The target is a nucleotidyltransferase family protein from a Lentisphaeria bacterium, possibly a single domain of it.

Target sequence: MTQLDRLRLLKEDILRIVRKHNADKVYVFGSCARGEDTPESDVDLLVDFNQNASLFDQVYIQNEMHSLLECKVDVVSRRGLHPYIRRRVLAEAVEL

The site comprises a loop from Gln51 to Ser54, a helical face from Leu55 to Ser67, a strand from Val73 to Val75, and the helical residue Arg79. Our binder is an antibody Fv.

Starting design: VH: EVQLVESGGGLIQPGGSLRLSCAASGLTFSESIMSWVRQAPGKGLEWVSVIGLYGYALYADSVKGRFTISRDNSKNTLYLQMNSLRAEDTAVYYCARANNRLDSWGQGTLVTVSS VL: DIQMTQSPSSLSASVGDRVTITCQASQDIYYHLNWYQQKPGKAPKLLIYDATSLQTGVPSRFSGSGSGTDFTFTISSLQPEDIATYYCQQDREAPITFGQGTRLEIK

Predicted complex (target, then binder):
């Protein structure tokens, strides 16, 4: 089972976590989104935060995702994407 | 009562390394986001780093790649490993609890980087 | 990075005076603005969070207002123990940034 398949099975829990922390949507990018994941691959999540969010919401989401997924999770905000990589990340991102 | 006690400061030459510790009590450390903030003598406050519960960390650009924040929840201790130290790293280093805001601070430990 | 600019840099006032300090962010931070007090030789202490909310245990003479880019910190009636440097700070996004500080003295 791919990590993307696993994330889809956990969709309701993932959405509950991000909505708890001032976010509206979550996307998968990186190797999991491209179907190139290995058992050692990180899970890369892109999160759309609302205007009530602070930087601590990003940290709280990472904490809870780590606990839920039991693996290394990297959380990135849409606003925090480097302009250099933004187009590439947004093109491959898969909405949960 | 939350208490945060920093230690490990001192005088070090440029290019050297130093590890700071912050002993925490009066809080559930394993459930607390933690941060380091520094203040150069006679200057303002500068954020250094924040760490989540499982090692996820963010850093100021000025220290990224040279400093590593870490934690040992079994010892209720926060760490800051400082490598490749520069004169501009001279400051009092404060440990702070960062649960939605920097709501509790330690007394600070002075790091002086000088030839 | 979001730059925080405080005014004034220093201030002298008499006991009982109303004191006002302003803080301007270089971009919209909504309400993600905190105020800290630092007395000489001591660690900073959080007074106001989320622009307007009073931290537990902080006297009611301290208050904050504003949103977006322009924020105000007020001491309604200055007390002798309020001698300190005051900092605003944003946590809307990393890196966390502080204003340069306002040094408050009693005449």
């Amino acid at each position: 089972m791919t990590q993307l398949d696993r994330l889809r099975l956990l969709k309701e829990d993932i959405l509950r976590i991000v909505r708890k922390h001032n976010a509206d949507k979550v996307y998968v990018f990186g190797s999991c989104a491209r179907g190139e994941d290995t058992p050692e691959s990180d899970v890369d999540l892109l999160v759309d935060f609302n205007q009530n969010a602070s930087l601590f919401d990003q940290v709280y989401i990472q904490n809870e995702m780590h606990s839920l997924l039991e693996c290394k999770v990297d959380v990135v905000s849409r606003r925090g994407l480097h302009p250099y990589i933004r187009r590439r990340v947004l093109a491959e991102a898969v909405e949960l | 009562e939350v208490q945060l006690v920093e230690s490990g400061g001192g005088l070090i030459q440029p290019g050297g390394s130093l590890r700071l510790s912050c002993a925490a009590s009066g809080l559930t450390f394993s459930e607390s986001i933690m941060s380091w903030v520094r203040q150069a003598p006679g200057k303002g406050l500068e954020w250094v780093s924040v760490i989540g519960l499982y090692g996820y960390a963010l850093y100021a650009d000025s220290v990224k790649g040279r400093f590593t924040i870490s934690r040992d929840n079994s010892k209720n201790t926060l760490y800051l490993q400082m490598n490749s130290l520069r004169a501009e790293d001279t400051a009092v280093y404060y440990c702070a609890r960062a649960n939605n805001r920097l709501d509790s601070w330690g007394q600070g430990t002075l790091v002086t980087v000088s030839s | 990075d979001i730059q925080m600019t405080q005014s004034p840099s220093s201030l002298s006032a008499s006991v009982g005076d109303r004191v006002t300090i302003t803080c301007q962010a270089s971009q919209d931070i909504y309400y993600h603005l905190n105020w800290y007090q630092q007395k000489p030789g001591k660690a900073p202490k959080l007074l106001i969070y989320d622009a307007t909310s009073l931290q537990t245990g902080v006297p009611s003479r301290f208050s904050g207002s504003g949103s977006g880019t322009d924020f105000t910190f007020t001491i309604s009636s200055l007390q002798p123990e309020d001698i300190a440097t005051y900092y605003c700070q944003q946590d809307r996004e990393a890196p966390i940034t502080f204003g340069q500080g306002t040094r408050l003295e009693i005449k």

The prefixes H: and L: mark the binder's heavy and light chains, each numbered sequentially, and residues without a prefix belong to the target. Each trial makes a replacement in the working design, the best so far, and is judged against it. All structures and effects here are predictions from a structural model, plausible but untested by experiment.

Trial 1 is H:V50G, in CDR-H2, and on this prediction it would make binding much weaker. H:Val50 only grazes Leu55 and Phe56, and glycine makes no lasting contact with the target. Nearby, H:Tyr56 loses its hydrogen bond to the Val75 backbone, and small gains elsewhere do not compensate. The valine probably fills space beside these hydrophobic residues and steadies its own neighbours, so it stays.

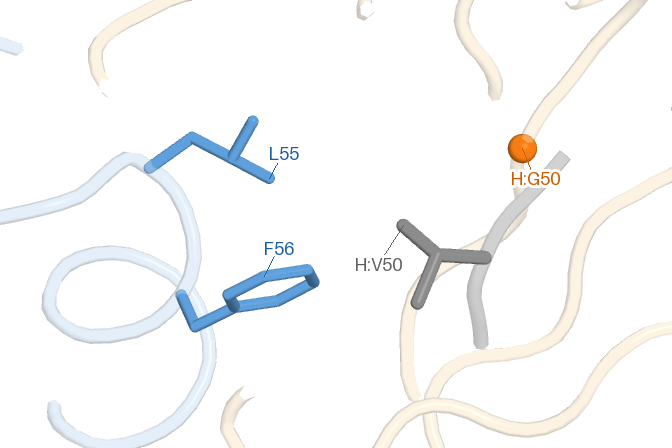
H:V50G beside target Leu55 and Phe56, with the old side chain gray, the new one orange and the target's residues blue. The close-ups each come from a single predicted structure, whose polar contacts are dashed; only those that persist from model to model count as bonds in the text.

If, in trial 2, the binder receives L:I96V, it is expected to bind less strongly. L:Ile96, in CDR-L3, rests against Leu55, whereas valine, a carbon shorter, scarcely reaches it. Hydrophobic packing depends on close approach, which may explain why so conservative a replacement has a cost. We keep isoleucine.

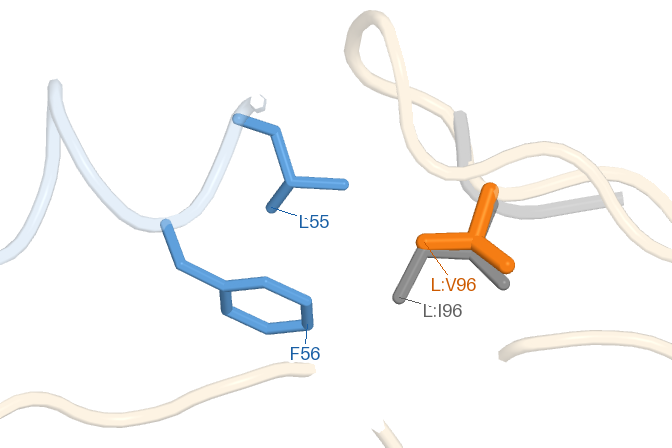
L:I96V with target Leu55 and Phe56.

The change in trial 3 is H:Y56W, and the predicted hold on the target is tighter. In CDR-H2, H:Tyr56 lies against Val59 and Gln62 and hydrogen-bonds to Gln58 and the Val75 backbone. Tryptophan gives up those bonds, but it covers Gln58 as well as Val59 and Gln62, and forms a hydrogen bond to Asp74. The broader ring, whose NH can donate to a carboxylate, seems well suited to bridging helix and strand. H:Y56W enters the working design.

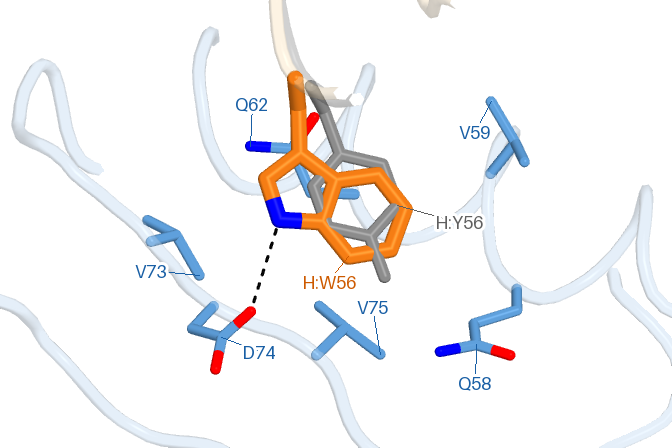
H:Y56W with target Gln58, Val59, Gln62 and the strand from Val73 to Val75.

In trial 4, H:G52H leaves the Fv a far weaker binder in the model. H:Gly52, in CDR-H2, is in slight contact with Val59 and Asn63. With histidine the complex cannot be placed reliably, so there are no new contacts to read. A glycine this close to the helix may have no room for a ring, or the loop may need its backbone freedom. Glycine is retained.

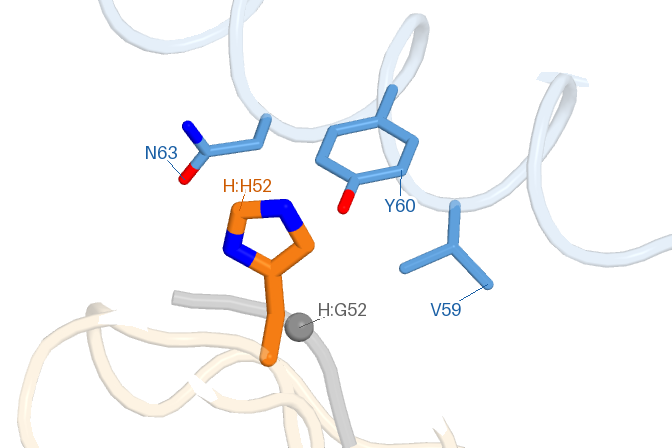
H:G52H with target Val59, Tyr60 and Asn63.

Trial 5 puts H:R101G into CDR-H3, likely giving a much poorer binder than the working design. H:Arg101 merely brushes Phe56, yet the glycine variant yields no dependable binding arrangement. So faint a contact does not explain the loss, although an altered loop shape is a possibility. Arginine stays.

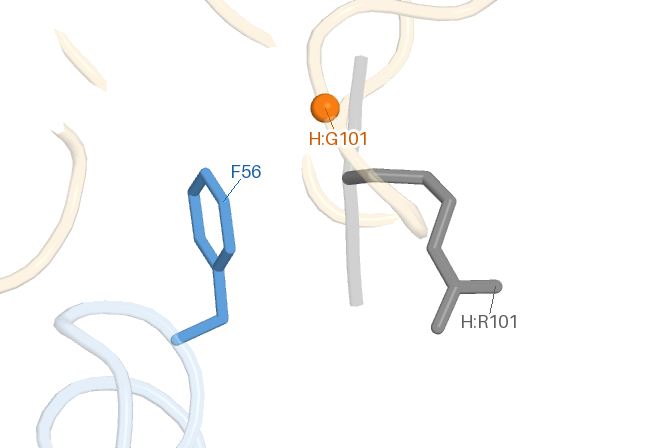
H:R101G with target Phe56.

The summary for trial 6, L:Y30F, is a neutral change in predicted binding. Tyrosine and phenylalanine both lean on Gln51 from this CDR-L1 position. They differ only by a hydroxyl, which makes no hydrogen bond to the target and appears dispensable. A tie leaves the working design as it is.

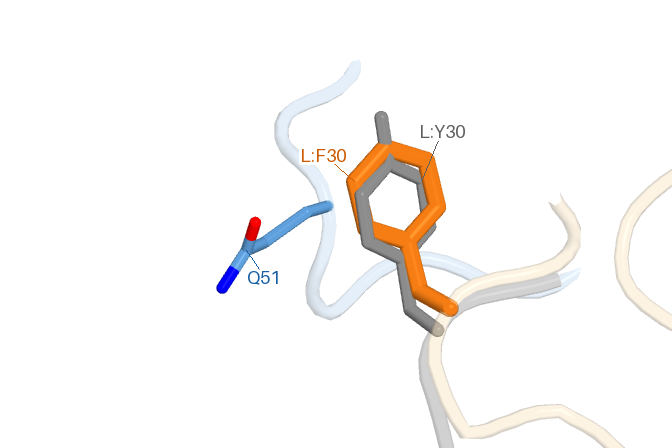
L:Y30F with target Gln51.

Trial 7 is L:R92N, which on this prediction would weaken binding. L:Arg92, in CDR-L3, donates hydrogen bonds to the backbone of Asn50 and Ala53, and its own backbone pairs with that of Leu55. It also sits near the like charge of Arg79. Asparagine removes that potential repulsion but loses the bonds, keeping only glancing contact with Ala53, Ser54, Leu55 and Arg79. Losing the backbone pairing with nothing firm in its place may be the cost. We keep arginine.

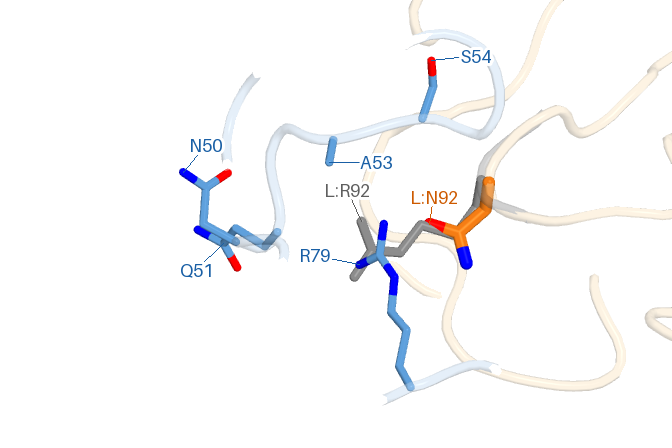
L:R92N with target Asn50, Gln51, Ala53, Ser54 and Arg79.

Given H:A98L in trial 8, the binder is expected to bind far less strongly. H:Ala98, in CDR-H3, sets its methyl group against Phe56, and with leucine the model finds no convincing complex. A hydrophobic partner does not always invite a larger side chain: the space here is probably already full. Alanine remains.

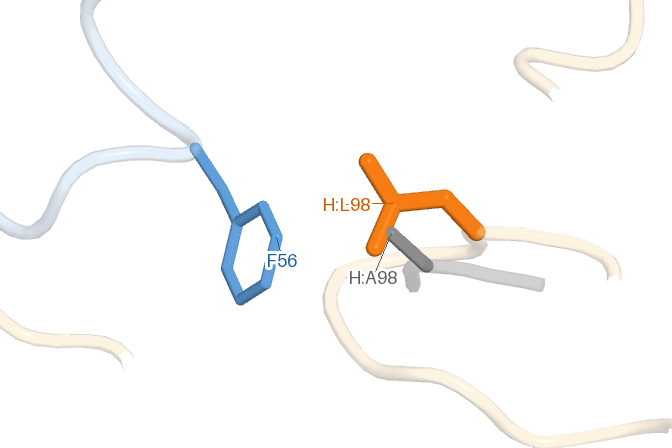
H:A98L with target Phe56.

The change in trial 9 is L:Y30A, and the modelled hold is neither tighter nor looser. Without the ring, contact with Gln51 nearly disappears. The hydrogen bonds from L:His32 to the Gln51 backbone and from L:Arg92 to the Asn50 backbone also go. Together with the phenylalanine result, this suggests that the ring and these outlying bonds contribute little. The working design keeps tyrosine.

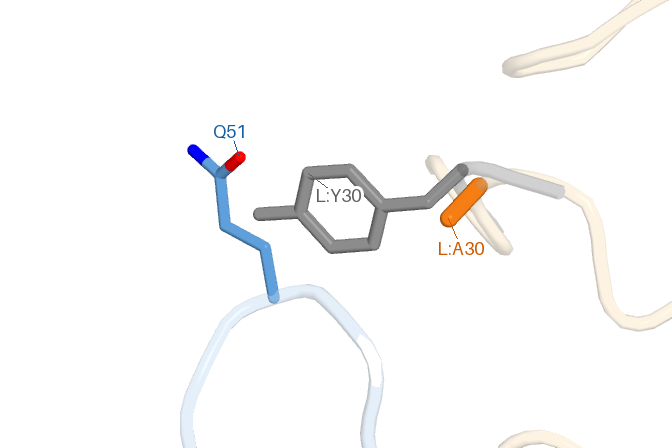
L:Y30A with target Gln51.

In trial 10, H:L58N leaves a much weaker binder by prediction. H:Leu58, in CDR-H2, just skims Leu55, and asparagine has no consistent target contact. Notice the neighbour: H:Trp56 loses both its packing against Gln58 and its bond to Asp74. L:His32 also lets go of the Gln51 backbone. The leucine may serve mainly as a nonpolar support for the tryptophan, and we retain it.

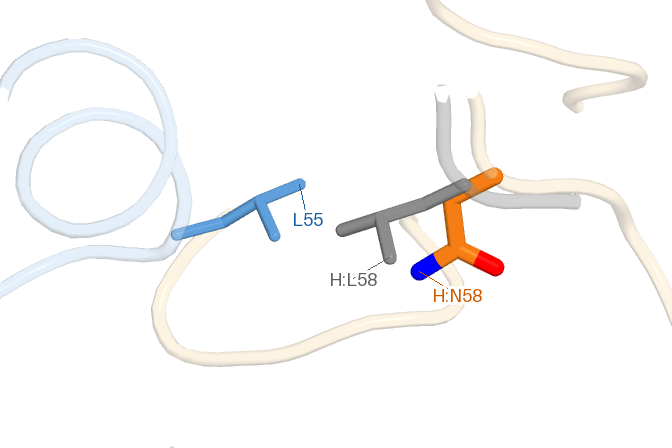
H:L58N with target Leu55.

Trial 11 introduces H:W56M, likely a far poorer binder than the working design. Methionine keeps the contact with Gln62 but gives up Gln58, Val59 and the bond to Asp74. Across the interface, H:Asn100 loses its packing and backbone hydrogen bond with Tyr60. Tyrosine and tryptophan each offer a flat ring and a hydrogen-bond donor, and flexible methionine offers neither, so hydrophobicity alone seems insufficient. Tryptophan stays.

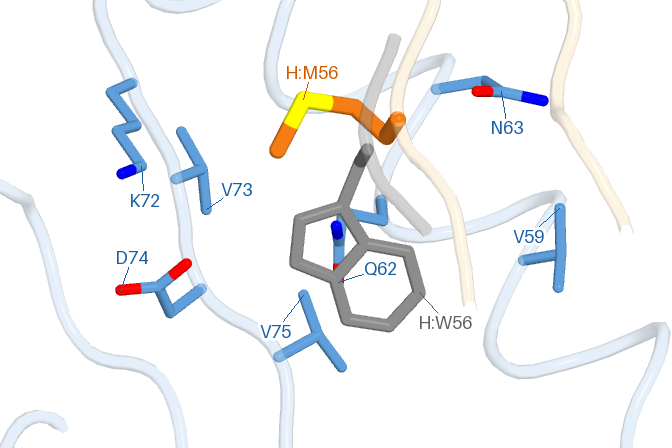
H:W56M with target Val59, Gln62, Asn63 and residues Lys72 to Val75.

For trial 12, H:L53F, the computed summary is a neutral change. H:Leu53, in CDR-H2, touches Asn63 and hydrogen-bonds to it through its own backbone. Phenylalanine preserves this and reaches Tyr60 too, while H:Ile33 gains contact with Phe56. However, H:Asn100 loses its grip on Tyr60, and L:His32 its bond to the Asn52 backbone. Gains and losses appear to cancel, and leucine is kept.

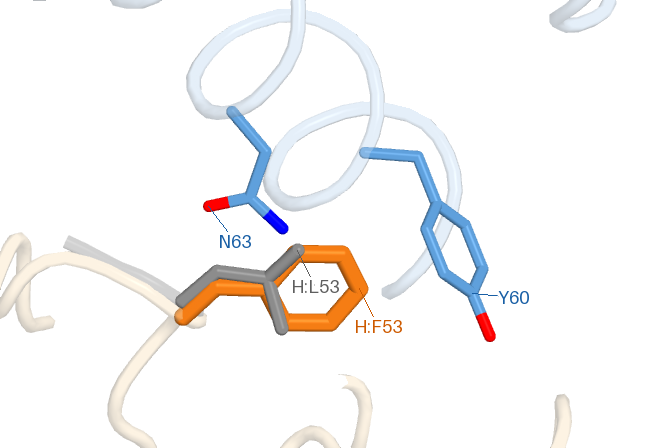
H:L53F with target Tyr60 and Asn63.

Trial 13 is H:V50L, and on this prediction it would make binding stronger. Valine hardly reaches Phe56, while the longer leucine settles against both Phe56 and Val59. L:Ala94 now meets Leu55 and L:Tyr30 meets Asn52, though the outlying bonds to the Asn50 and Gln51 backbone from L:Arg92 and L:His32 are lost. Leucine plausibly fills a hydrophobic space that valine leaves partly empty. H:V50L joins H:Y56W in the working design.

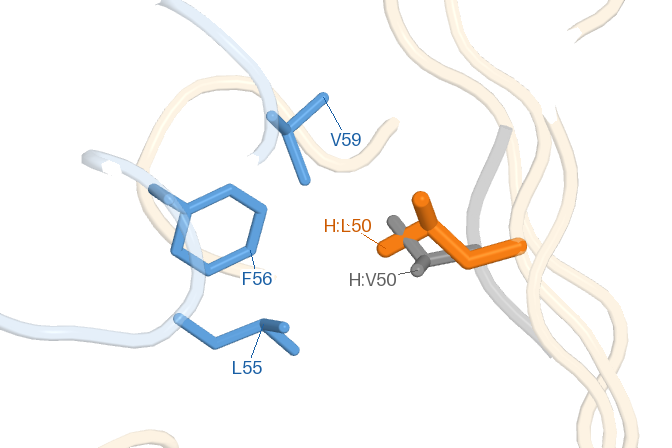
H:V50L with target Leu55, Phe56 and Val59.

With H:L50F in trial 14, the binder is predicted to bind much less strongly. The ring keeps Phe56 but exchanges Val59 for Leu55, and H:Trp56 again comes away from Gln58 and Asp74. The series suggests a size optimum: glycine leaves a hole, valine underfills it, leucine fits, and phenylalanine is bulky enough to disturb its surroundings. We keep leucine.

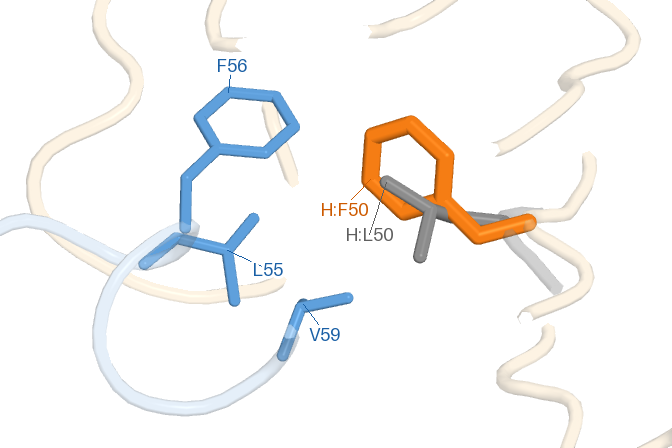
H:L50F with target Leu55, Phe56 and Val59.

The change in trial 15 is L:R92L, and the predicted hold stays about the same. Arginine's side-chain bonds, now to the backbone of Gln51 and Ala53, disappear along with its charge. Unlike asparagine, leucine preserves the backbone pairing with Leu55. It also lies against Arg79 and hydrogen-bonds to it through its own backbone. Elsewhere, L:Tyr31 engages Asn52, H:Leu50 shifts from Phe56 and Val59 to Leu55, and H:Asn100 stops packing against Tyr60. We infer that the backbone pairing matters more than the charge. With no net gain, arginine stays.

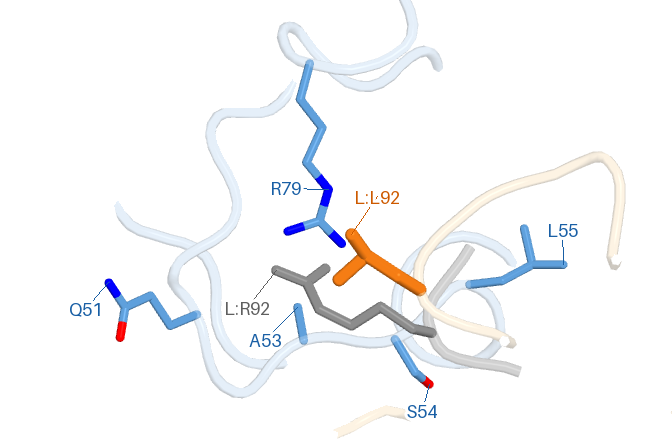
L:R92L with target Gln51, Ala53, Ser54, Leu55 and Arg79.

In trial 16, L:H32N leaves a weaker binder in the model. L:His32, in CDR-L1, hydrogen-bonds to the Asn52 backbone and lies over Ala53 and Ser54. Asparagine keeps only Ser54, and H:Asn100 also loses a hydrogen bond to Tyr60. The smaller amide probably cannot match the ring's reach and coverage, so histidine is retained.

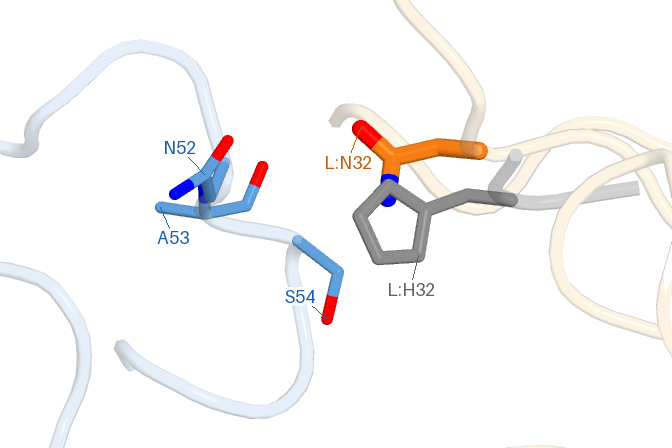
L:H32N with target Asn52, Ala53 and Ser54.

The best design overall carries H:V50L/H:Y56W. It is predicted to bind far better than the starting design, and its interface is modelled with confidence.

Final design: VH: EVQLVESGGGLIQPGGSLRLSCAASGLTFSESIMSWVRQAPGKGLEWVSLIGLYGWALYADSVKGRFTISRDNSKNTLYLQMNSLRAEDTAVYYCARANNRLDSWGQGTLVTVSS VL: DIQMTQSPSSLSASVGDRVTITCQASQDIYYHLNWYQQKPGKAPKLLIYDATSLQTGVPSRFSGSGSGTDFTFTISSLQPEDIATYYCQQDREAPITFGQGTRLEIK

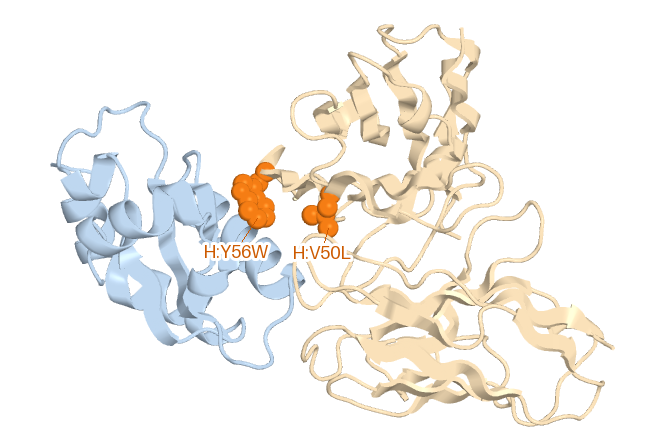
The whole final complex, with the target pale blue, the binder pale orange and the side chains that differ from the start as orange spheres.

The predictions favor a closely fitted nonpolar surface over the target's Leu55, Phe56 and Val59, with leucine at H:50, isoleucine at L:96 and a small alanine at H:98. Where helix meets strand, they favor an aromatic hydrogen-bond donor at H:56, preferably tryptophan reaching Asp74, with H:Leu58 beside it. Along the target's loop they favor histidine at L:32 and a residue at L:92, arginine or leucine, that preserves the backbone pairing with Leu55. H:Ile33, H:Tyr54, H:Asn100 and L:Asp91 also line the modelled interface, but their preferences are untested. There is latitude at L:30, and H:53 accepts leucine or phenylalanine.

The predictions argue against adding bulk at H:Gly52 or H:Ala98, overfilling or emptying H:50, shortening L:Ile96, and using methionine at H:56 or asparagine at L:32 or L:92. They also warn against discarding residues such as H:Leu58 and H:Arg101 simply because they make so little contact with the target.